# Nanobody swaps against UPF0250 protein HKO88_09215

The target is UPF0250 protein HKO88_09215 from a Xanthomonadales bacterium.

Target sequence: MASVNPPKNTQNEQETLFEFPCKFPVKAMGRDEKSLEALVTGIVLRHAELWMDEPVTTIPSSSGTYLSVTVTIEATSKPQLDRIYQDLTDCEQVLIAL

Starting nanobody, numbered sequentially along the chain: QVQLVESGGGLVQAGGSLRLSCAASGSIFGVLIEGWYRQAPGKQRELVATIAIYGKTDYADSVKGRFTISRDNAKNTVYLQMNSLKPEDTAVYYCRHVREEGGLLIDYWGQGTQVTVSS

Predicted structure:
């Protein structure tokens, strides 16, 4: 049985009440190269499932050079997110993970 | 409206050094990547160096070991230290910001500063 706990109303104090599972958009940015979307998607989905099968999305920078990839997941725990972000940070092609 | 202003360009002998600065007007909110590009006459603009918000840097092969990009967070200024300059480094150098605004990635460019390296 899947549960969904959106983080709303939240802010300052309620960061400590962030409840899982929740919808979480994992975003990573790097050079706009053919492989970046697949690489980011592969890293994220090693640890998580897509939220409601939402497609991976991309946004290029307006002058072209960079690509932002968003993989929206069902986040199930803080350690899961930590593993995802550590792997993204370790990836040479990823300049920024948000 | 954001404006980027480069400074520090000029004429220098081969083997010399220059330091370019890029200052932004207003807030740096949303800045993700800052960098330097250059364009020589008759050529396409090319990447020189970038620095991401968390500090990861990237350099063109032609400048590795000679150029260093850095950021002074207290001054909201990005620098390009250029050492061992060669005539081939002669170009207009442009500062670039990539910013997240309203869910989009928006580029801002400076007007450029001329660097001329004489042999």
């Amino acid at each position: 049985m899947a549960s969904v706990n959106p983080p709303k109303n939240t802010q300052n104090e309620q960061e400590t009440l962030f409840e899982f599972p929740c919808k979480f958009p994992v975003k990573a940015m790097g050079r706009d190269e053919k492989s970046l979307e697949a690489l980011v998607t592969g890293i994220v989905l090693r640890h998580a499932e897509l939220w409601m099968d939402e497609p991976v999305t991309t946004i290029p920078s307006s002058s072209g050079t960079y690509l932002s990839v968003t993989v929206t997941i069902e986040a199930t725990s803080k350690p899961q997110l930590d593993r995802i972000y550590q792997d993204l940070t370790d990836c040479e092609q990823v300049l920024i993970a948000l | 409206q954001v404006q980027l202003v480069e400074s520090g360009g000029g004429l220098v002998q081969a083997g010399g050094s220059l330091r370019l600065s890029c200052a932004a007007s207003g807030s740096i909110f949303g800045v993700l990547i800052e960098g330097w590009y250059r364009q020589a006459p008759g050529k396409q603009r090319e990447l020189v160096a970038t620095i991401a918000i968390y500090g990861k840097t990237d350099y063109a092969d032609s400048v590795k070991g000679r150029f260093t990009i850095s950021r002074d967070n207290a001054k909201n200024t990005v620098y390009l230290q250029m050492n061992s300059l060669k005539p081939e480094d002669t170009a207009v150098y442009y500062c670039r910001h990539v910013r997240e605004e309203g869910g989009l990635l928006i580029d801002y460019w400076g007007q450029g500063t001329q660097v001329t390296v004489s042999s």

All structures and outcomes here come from computation, and none is measured by experiment.

## I33Q/R96K

What is your best estimate: does I33Q/R96K strengthen, weaken or preserve binding? It weakens it greatly, by this estimate.

In the starting binder, Ile33 of CDR1 packs against the target's Met29, Tyr66 and Ile96, while Arg96 of CDR3 hydrogen-bonds to target Ser61 and Thr65 and rests on Tyr66. Glutamine brings a polar amide to a greasy patch, and lysine offers fewer hydrogen-bond donors than arginine. The variant cannot be placed reliably on the target, and neither swap can be singled out as the cause.

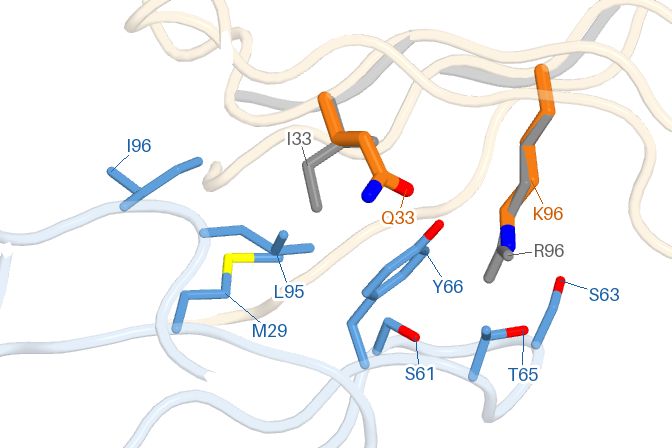
I33Q/R96K laid onto the earlier pose near target Met29, Tyr66 and Ile96, with old side chains gray, new ones orange and target residues blue. Each close-up shows one of several predicted models, with close polar atoms joined by dashes; the text goes by what most predictions agree on, which may be fewer bonds.

## K56I

Does the K56I variant retain, exceed or fall short of the predicted binding of the running best? It falls far short.

The binder's Lys56, in CDR2, hydrogen-bonds to the backbone of target Cys91 and Val94 and lies against Leu95. Isoleucine is branched and has no amine for those bonds. With no trustworthy pose for this design, it is unclear whether shape or lost bonding matters more.

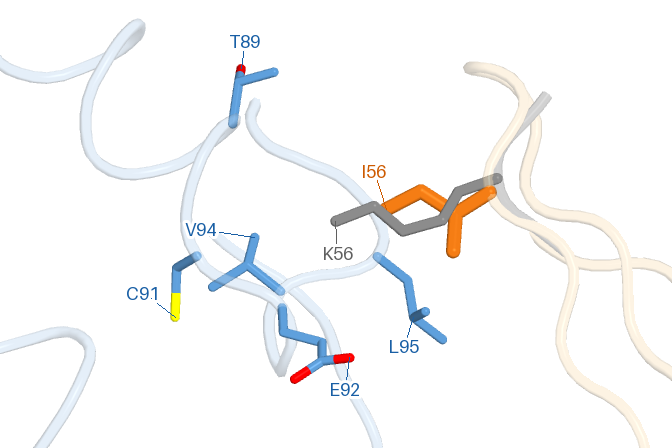
K56I laid onto the earlier pose, beside target Cys91, Val94 and Leu95.

## G103T

Is the G103T variant predicted to be a poorer binder than the running best? No, a roughly equivalent one.

Glycine and threonine at this CDR3 position both just graze target Ile59. Elsewhere, binder Arg96 loses its hydrogen bond to target Ser61, and binder Asp107 its bond to the backbone of target Ser62, at little apparent cost. The starting design remains the running best.

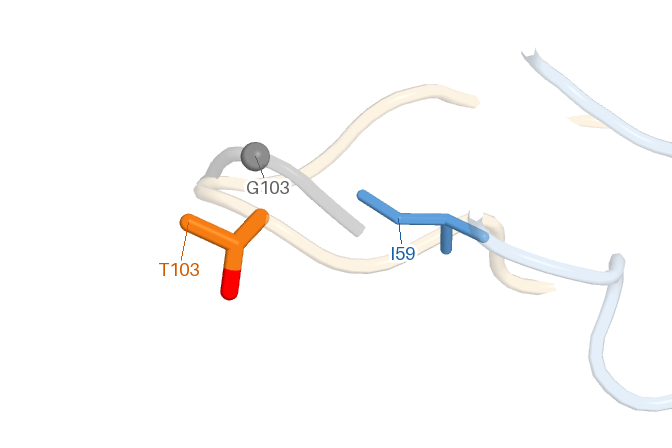
G103T beside target Ile59.

## L32S

Does L32S weaken or strengthen the binder's modelled grip? It weakens it severely.

Leu32 in the binder's CDR1 sits against target Met29 and Ile96, both nonpolar strand residues. Small, polar serine probably cannot cover that surface, and the variant finds no convincing position on the target.

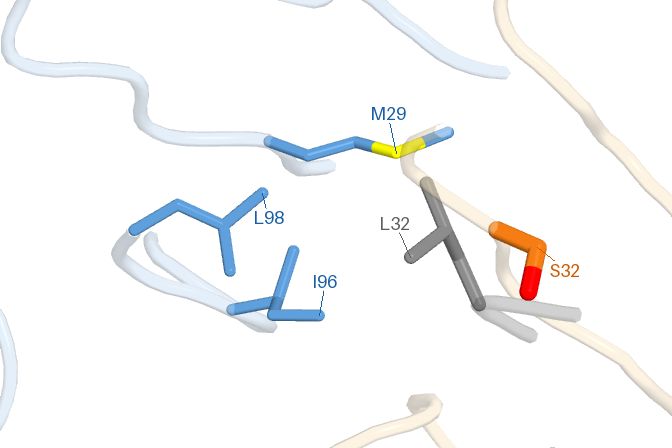
L32S near target Met29, Ile96 and Leu98.

## T50G

Does T50G sacrifice predicted binding strength? No, strength improves greatly.

Position 50, in CDR2, only brushes target Tyr66 before and after, but its surroundings change. The binder's framework Tyr37 now packs against and hydrogen-bonds to target Thr65, and binder Lys56 gains a bond to the backbone of target Thr89. Meanwhile binder Leu32 leaves target Ile96, and binder Arg96 gives up its bonds to target Ser61 and Thr65. Removing the threonine side chain may let the two surfaces settle together differently. This design becomes the running best.

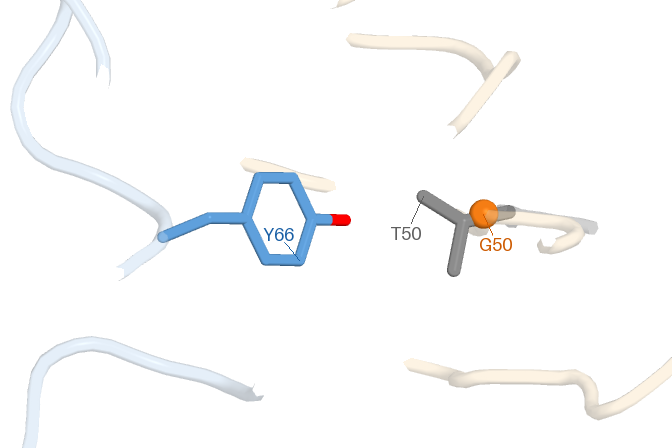
T50G beside target Tyr66.

## E100W

Would you estimate that E100W strengthens, weakens or preserves binding? It weakens it, by this estimate.

The binder's Glu100, in CDR3, has no lasting contact with the target in this design's parent. Tryptophan reaches target Met29, but binder Ile53 loses its packing against target Ile96. The large ring may gain its contact at the expense of the fit elsewhere.

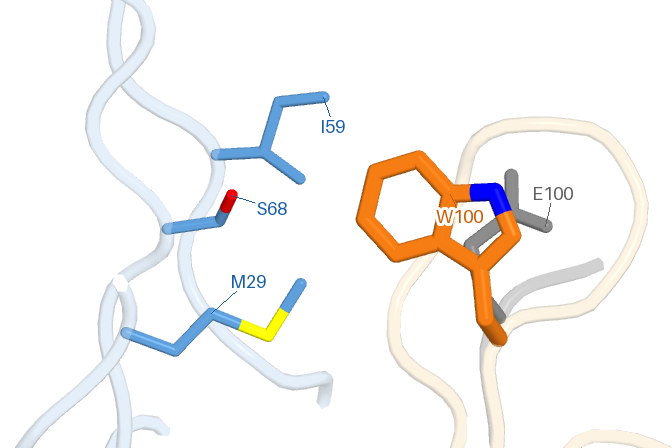
E100W near target Met29, Ile59 and Ser68.

## V98L/R99K

Does V98L/R99K retain, exceed or fall short of the computed binding of the running best? It exceeds it.

In CDR3, the binder's Val98 packs against target Tyr66, and the longer leucine reaches Ser61 as well. Neither arginine nor lysine at binder position 99 holds a contact. Binder Asp107 gains hydrogen bonds to target Ser62, including its backbone, while binder Ile53 slips off target Ile96. Leucine's reach is a plausible explanation, though the swaps are not tested separately. Both enter the running best.

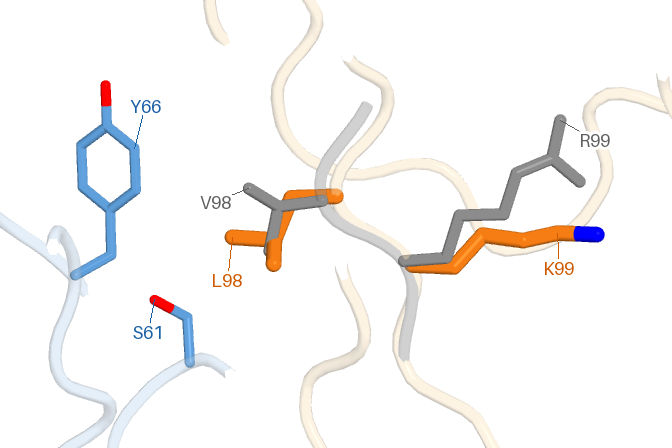
V98L/R99K near target Ser61 and Tyr66.

## I28T/L104R

Is I28T/L104R expected to bind more poorly than the running best? No, about equally well.

The binder's position 28, in CDR1, makes no stable contact with either side chain. At its position 104, in CDR3, leucine and arginine alike only skim target Ile59. Such peripheral sites seem to tolerate added polarity, but neither swap is kept.

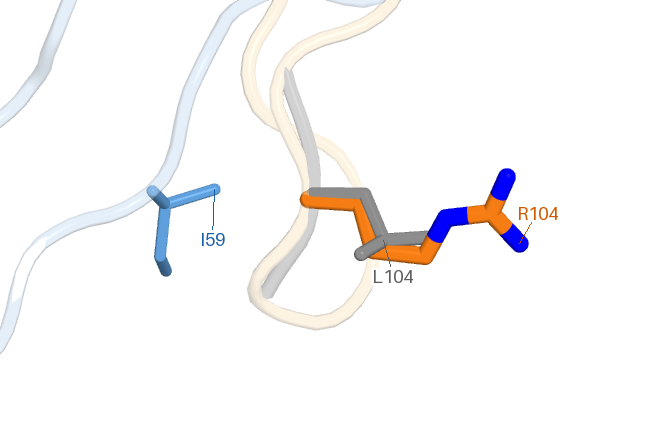
L104R beside target Ile59.

## I28T

Does I28T alone weaken or strengthen the predicted grip? Neither, the grip is essentially unchanged.

Isoleucine and threonine both stay clear of the target, so the hydroxyl has no partner to gain and no interface packing is lost. The running best keeps Ile28.

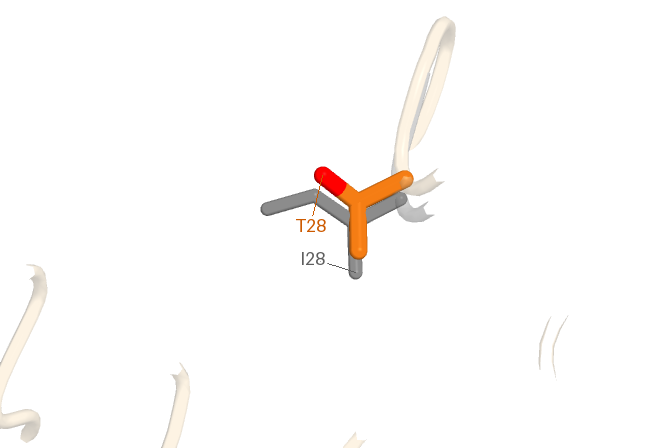
I28T, with no target residue close enough to be drawn.

## K56R/D58M

Does K56R/D58M sacrifice modelled binding strength? Yes, a great deal of it.

Both positions lie in CDR2. The binder's Lys56 bonds to the backbone of target Thr89, Cys91 and Val94. Its Asp58 forms a salt bridge with target Arg31, hydrogen-bonds to Tyr66 and packs against Arg31 and Leu95. Arginine keeps the positive charge in a bulkier group, while neutral methionine cannot form a salt bridge. No dependable pose emerges, and either swap or both could be responsible.

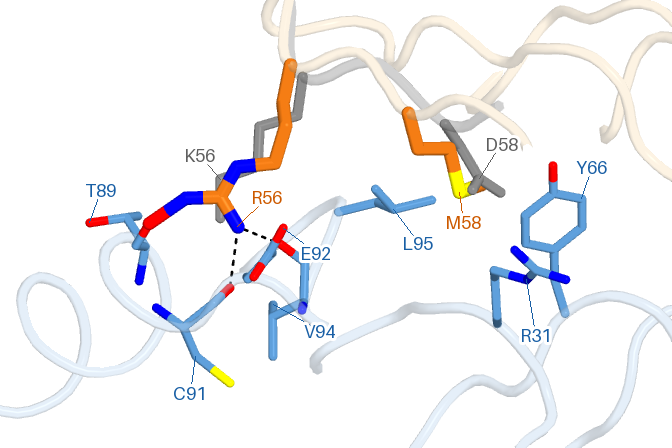
K56R/D58M near target Arg31, Tyr66, Cys91, Val94 and Leu95.

## A52L

By your best estimate, does A52L strengthen, weaken or preserve binding? It weakens it sharply, by this estimate.

Ala52 in the binder's CDR2 nestles against target Leu95 and Ile96, and leucine touches the same residues. However, the binder's framework Leu47 comes away from target Arg31 and Thr65, and its Lys56 loses the bond to target Thr89. The larger side chain probably acts as a wedge, even though its chemistry suits the patch.

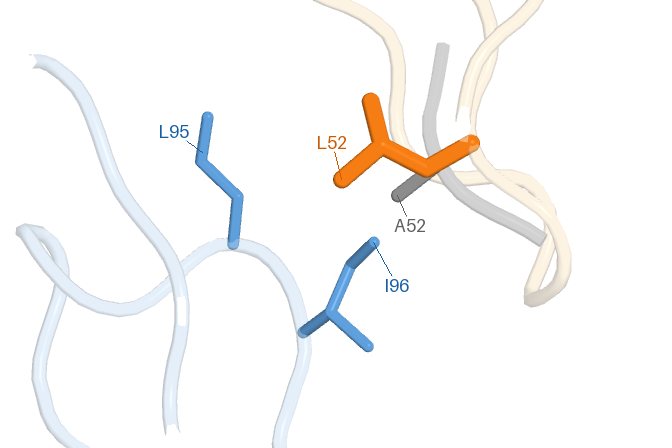
A52L beside target Leu95 and Ile96.

## E100D

Does E100D retain, exceed or fall short of the predicted binding of the running best? It roughly retains it.

In the current running best, binder Glu100 forms a salt bridge with target Lys27. The shorter aspartate keeps the charge but has no regular partner. The bridge therefore seems to contribute little, as is common for exposed ion pairs. Glu100 stays.

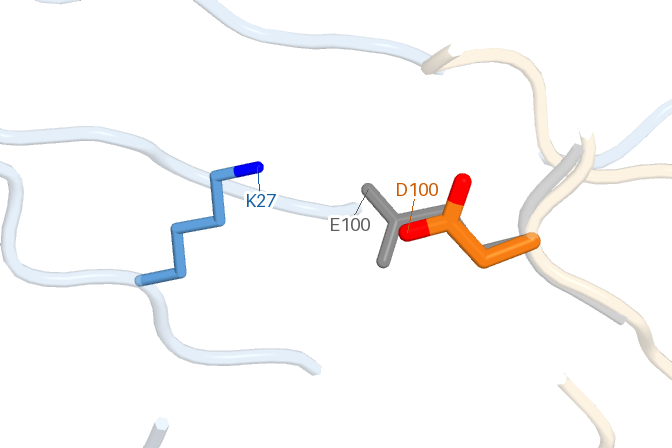
E100D near target Lys27.

## G55P

Is the G55P variant computed to be a poorer binder than the running best? Yes, a poorer one.

Neither residue at this CDR2 position holds onto the target, yet the neighboring binder Tyr54 loses its packing against target Ile96 and Leu98. Glycine permits backbone angles that proline forbids, so the swap likely reshapes the loop that presents the tyrosine.

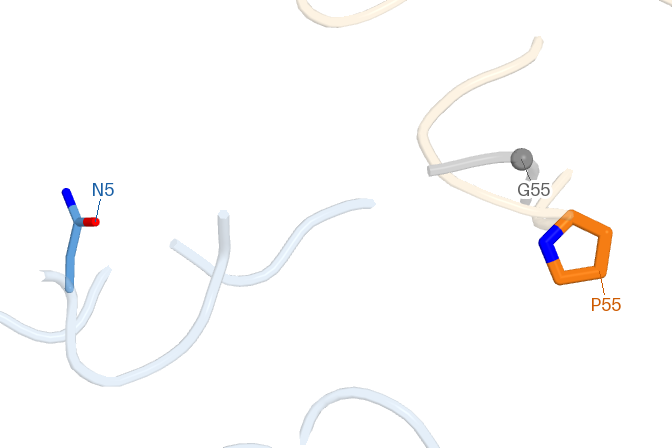
G55P near target Asn5.

## R96N

Does R96N weaken or strengthen the expected grip? It strengthens it.

Having lost its hydrogen bonds with T50G, the binder's Arg96 now just grazes target Tyr66. Asparagine makes no sustained contact, but the binder's framework Trp109 gains packing against target Ser63. Shedding a long, charged side chain with no bonding partner on the target may ease the fit. This design becomes the running best.

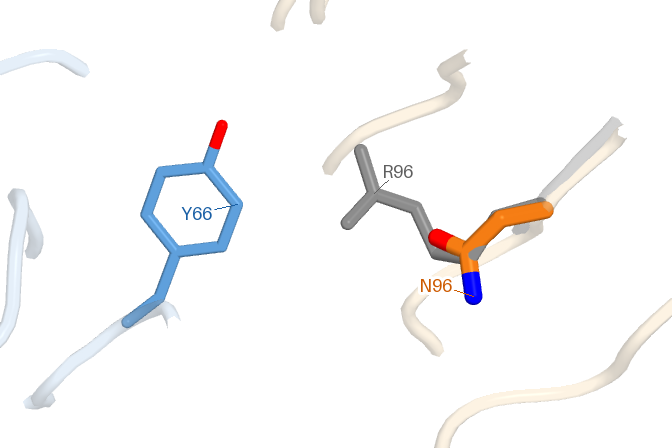
R96N near target Tyr66.

## D58E

Does D58E sacrifice predicted binding strength? Yes, it does.

Glutamate preserves binder Asp58's salt bridge with target Arg31, its hydrogen bond to Tyr66 and its packing, and even adds packing against Tyr66. But the backbone of binder Tyr59 loses its hydrogen bond to target Arg31. The extra methylene may displace that arginine, suggesting that length matters here as well as charge.

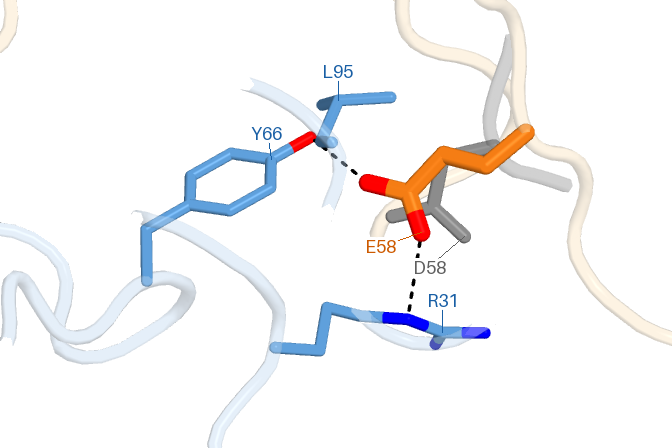
D58E among target Arg31, Tyr66 and Leu95.

## K56V

What is your estimate for K56V: is binding strengthened, weakened or preserved? It is roughly preserved, by this estimate.

Valine keeps binder Lys56's packing against target Leu95 but drops the bonds to the backbone of target Thr89, Cys91 and Val94. Those bonds thus appear dispensable in this design. The contacts do not explain why isoleucine fares so much worse, although that swap is made in the starting design and is slightly larger. Lys56 stays.

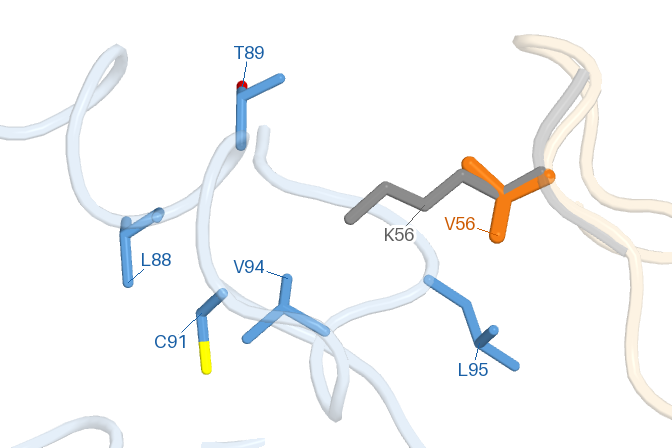
K56V near target Thr89, Cys91, Val94 and Leu95.

## I33K

Does I33K retain, exceed or fall short of the modelled binding of the running best? It falls short.

The binder's Ile33 packs against target Tyr66 and Ile96. Lysine trades Ile96 for target Met29 and Leu95 and adds a hydrogen bond to Tyr66, while binder Leu98 also reaches Met29. However, binder Leu32 leaves target Met29, binder Ala52 leaves target Leu95, and binder Tyr54 leaves target Leu98. A long, charged side chain probably unsettles this nonpolar cluster by more than its new contacts repay.

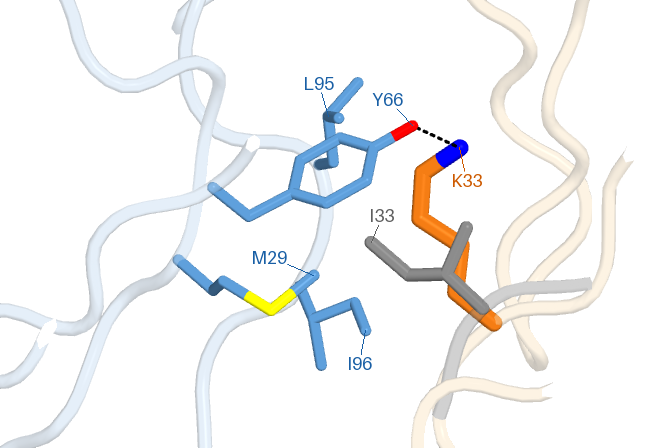
I33K among target Met29, Tyr66, Leu95 and Ile96.

## T50G/R96N/V98L/R99K

The best design overall carries these four swaps. It is predicted to bind far better than the starting nanobody, and its interface is modelled with confidence.

Final sequence: QVQLVESGGGLVQAGGSLRLSCAASGSIFGVLIEGWYRQAPGKQRELVAGIAIYGKTDYADSVKGRFTISRDNAKNTVYLQMNSLKPEDTAVYYCNHLKEEGGLLIDYWGQGTQVTVSS

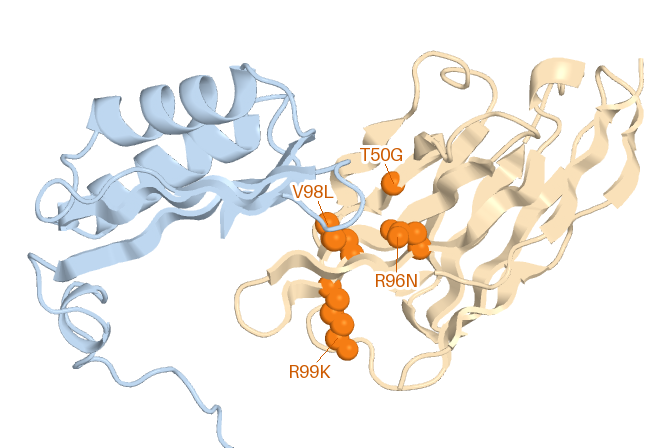
The whole final complex, with the target pale blue, the binder pale orange and the side chains that differ from the start as orange spheres.

## What the predictions favor

The predictions favor closely fitted nonpolar side chains over the target's strand residues Met29, Tyr66, Leu95, Ile96 and Leu98. The binder supplies Leu32, Ile33, a small Ala52, Tyr54 and its own Leu98, with Gly55 apparently keeping Tyr54 in place. Target Arg31 is best met by the short acid of binder Asp58 and the backbone of binder Tyr59. Binder Lys56 bonds to the target backbone nearby, although valine serves about as well.

Along the target's stretch from Pro60 to Thr65, the modelled interface relies on binder Leu105 for packing and backbone bonding, Asp107 for hydrogen bonds, and framework Tyr37, Leu47 and Trp109. None of these is swapped, so their importance is inferred from contacts alone. Less bulk is favored at binder position 50, as glycine, and then at 96, as asparagine.

The predictions disfavor serine at binder position 32, lysine at 33, leucine at 52, proline at 55, glutamate at 58 and tryptophan at 100, along with isoleucine at 56 in the starting design. The swaps tried at binder positions 28, 103 and 104 change little. Above all, avoid buying a new contact at the cost of the neighbors' fit.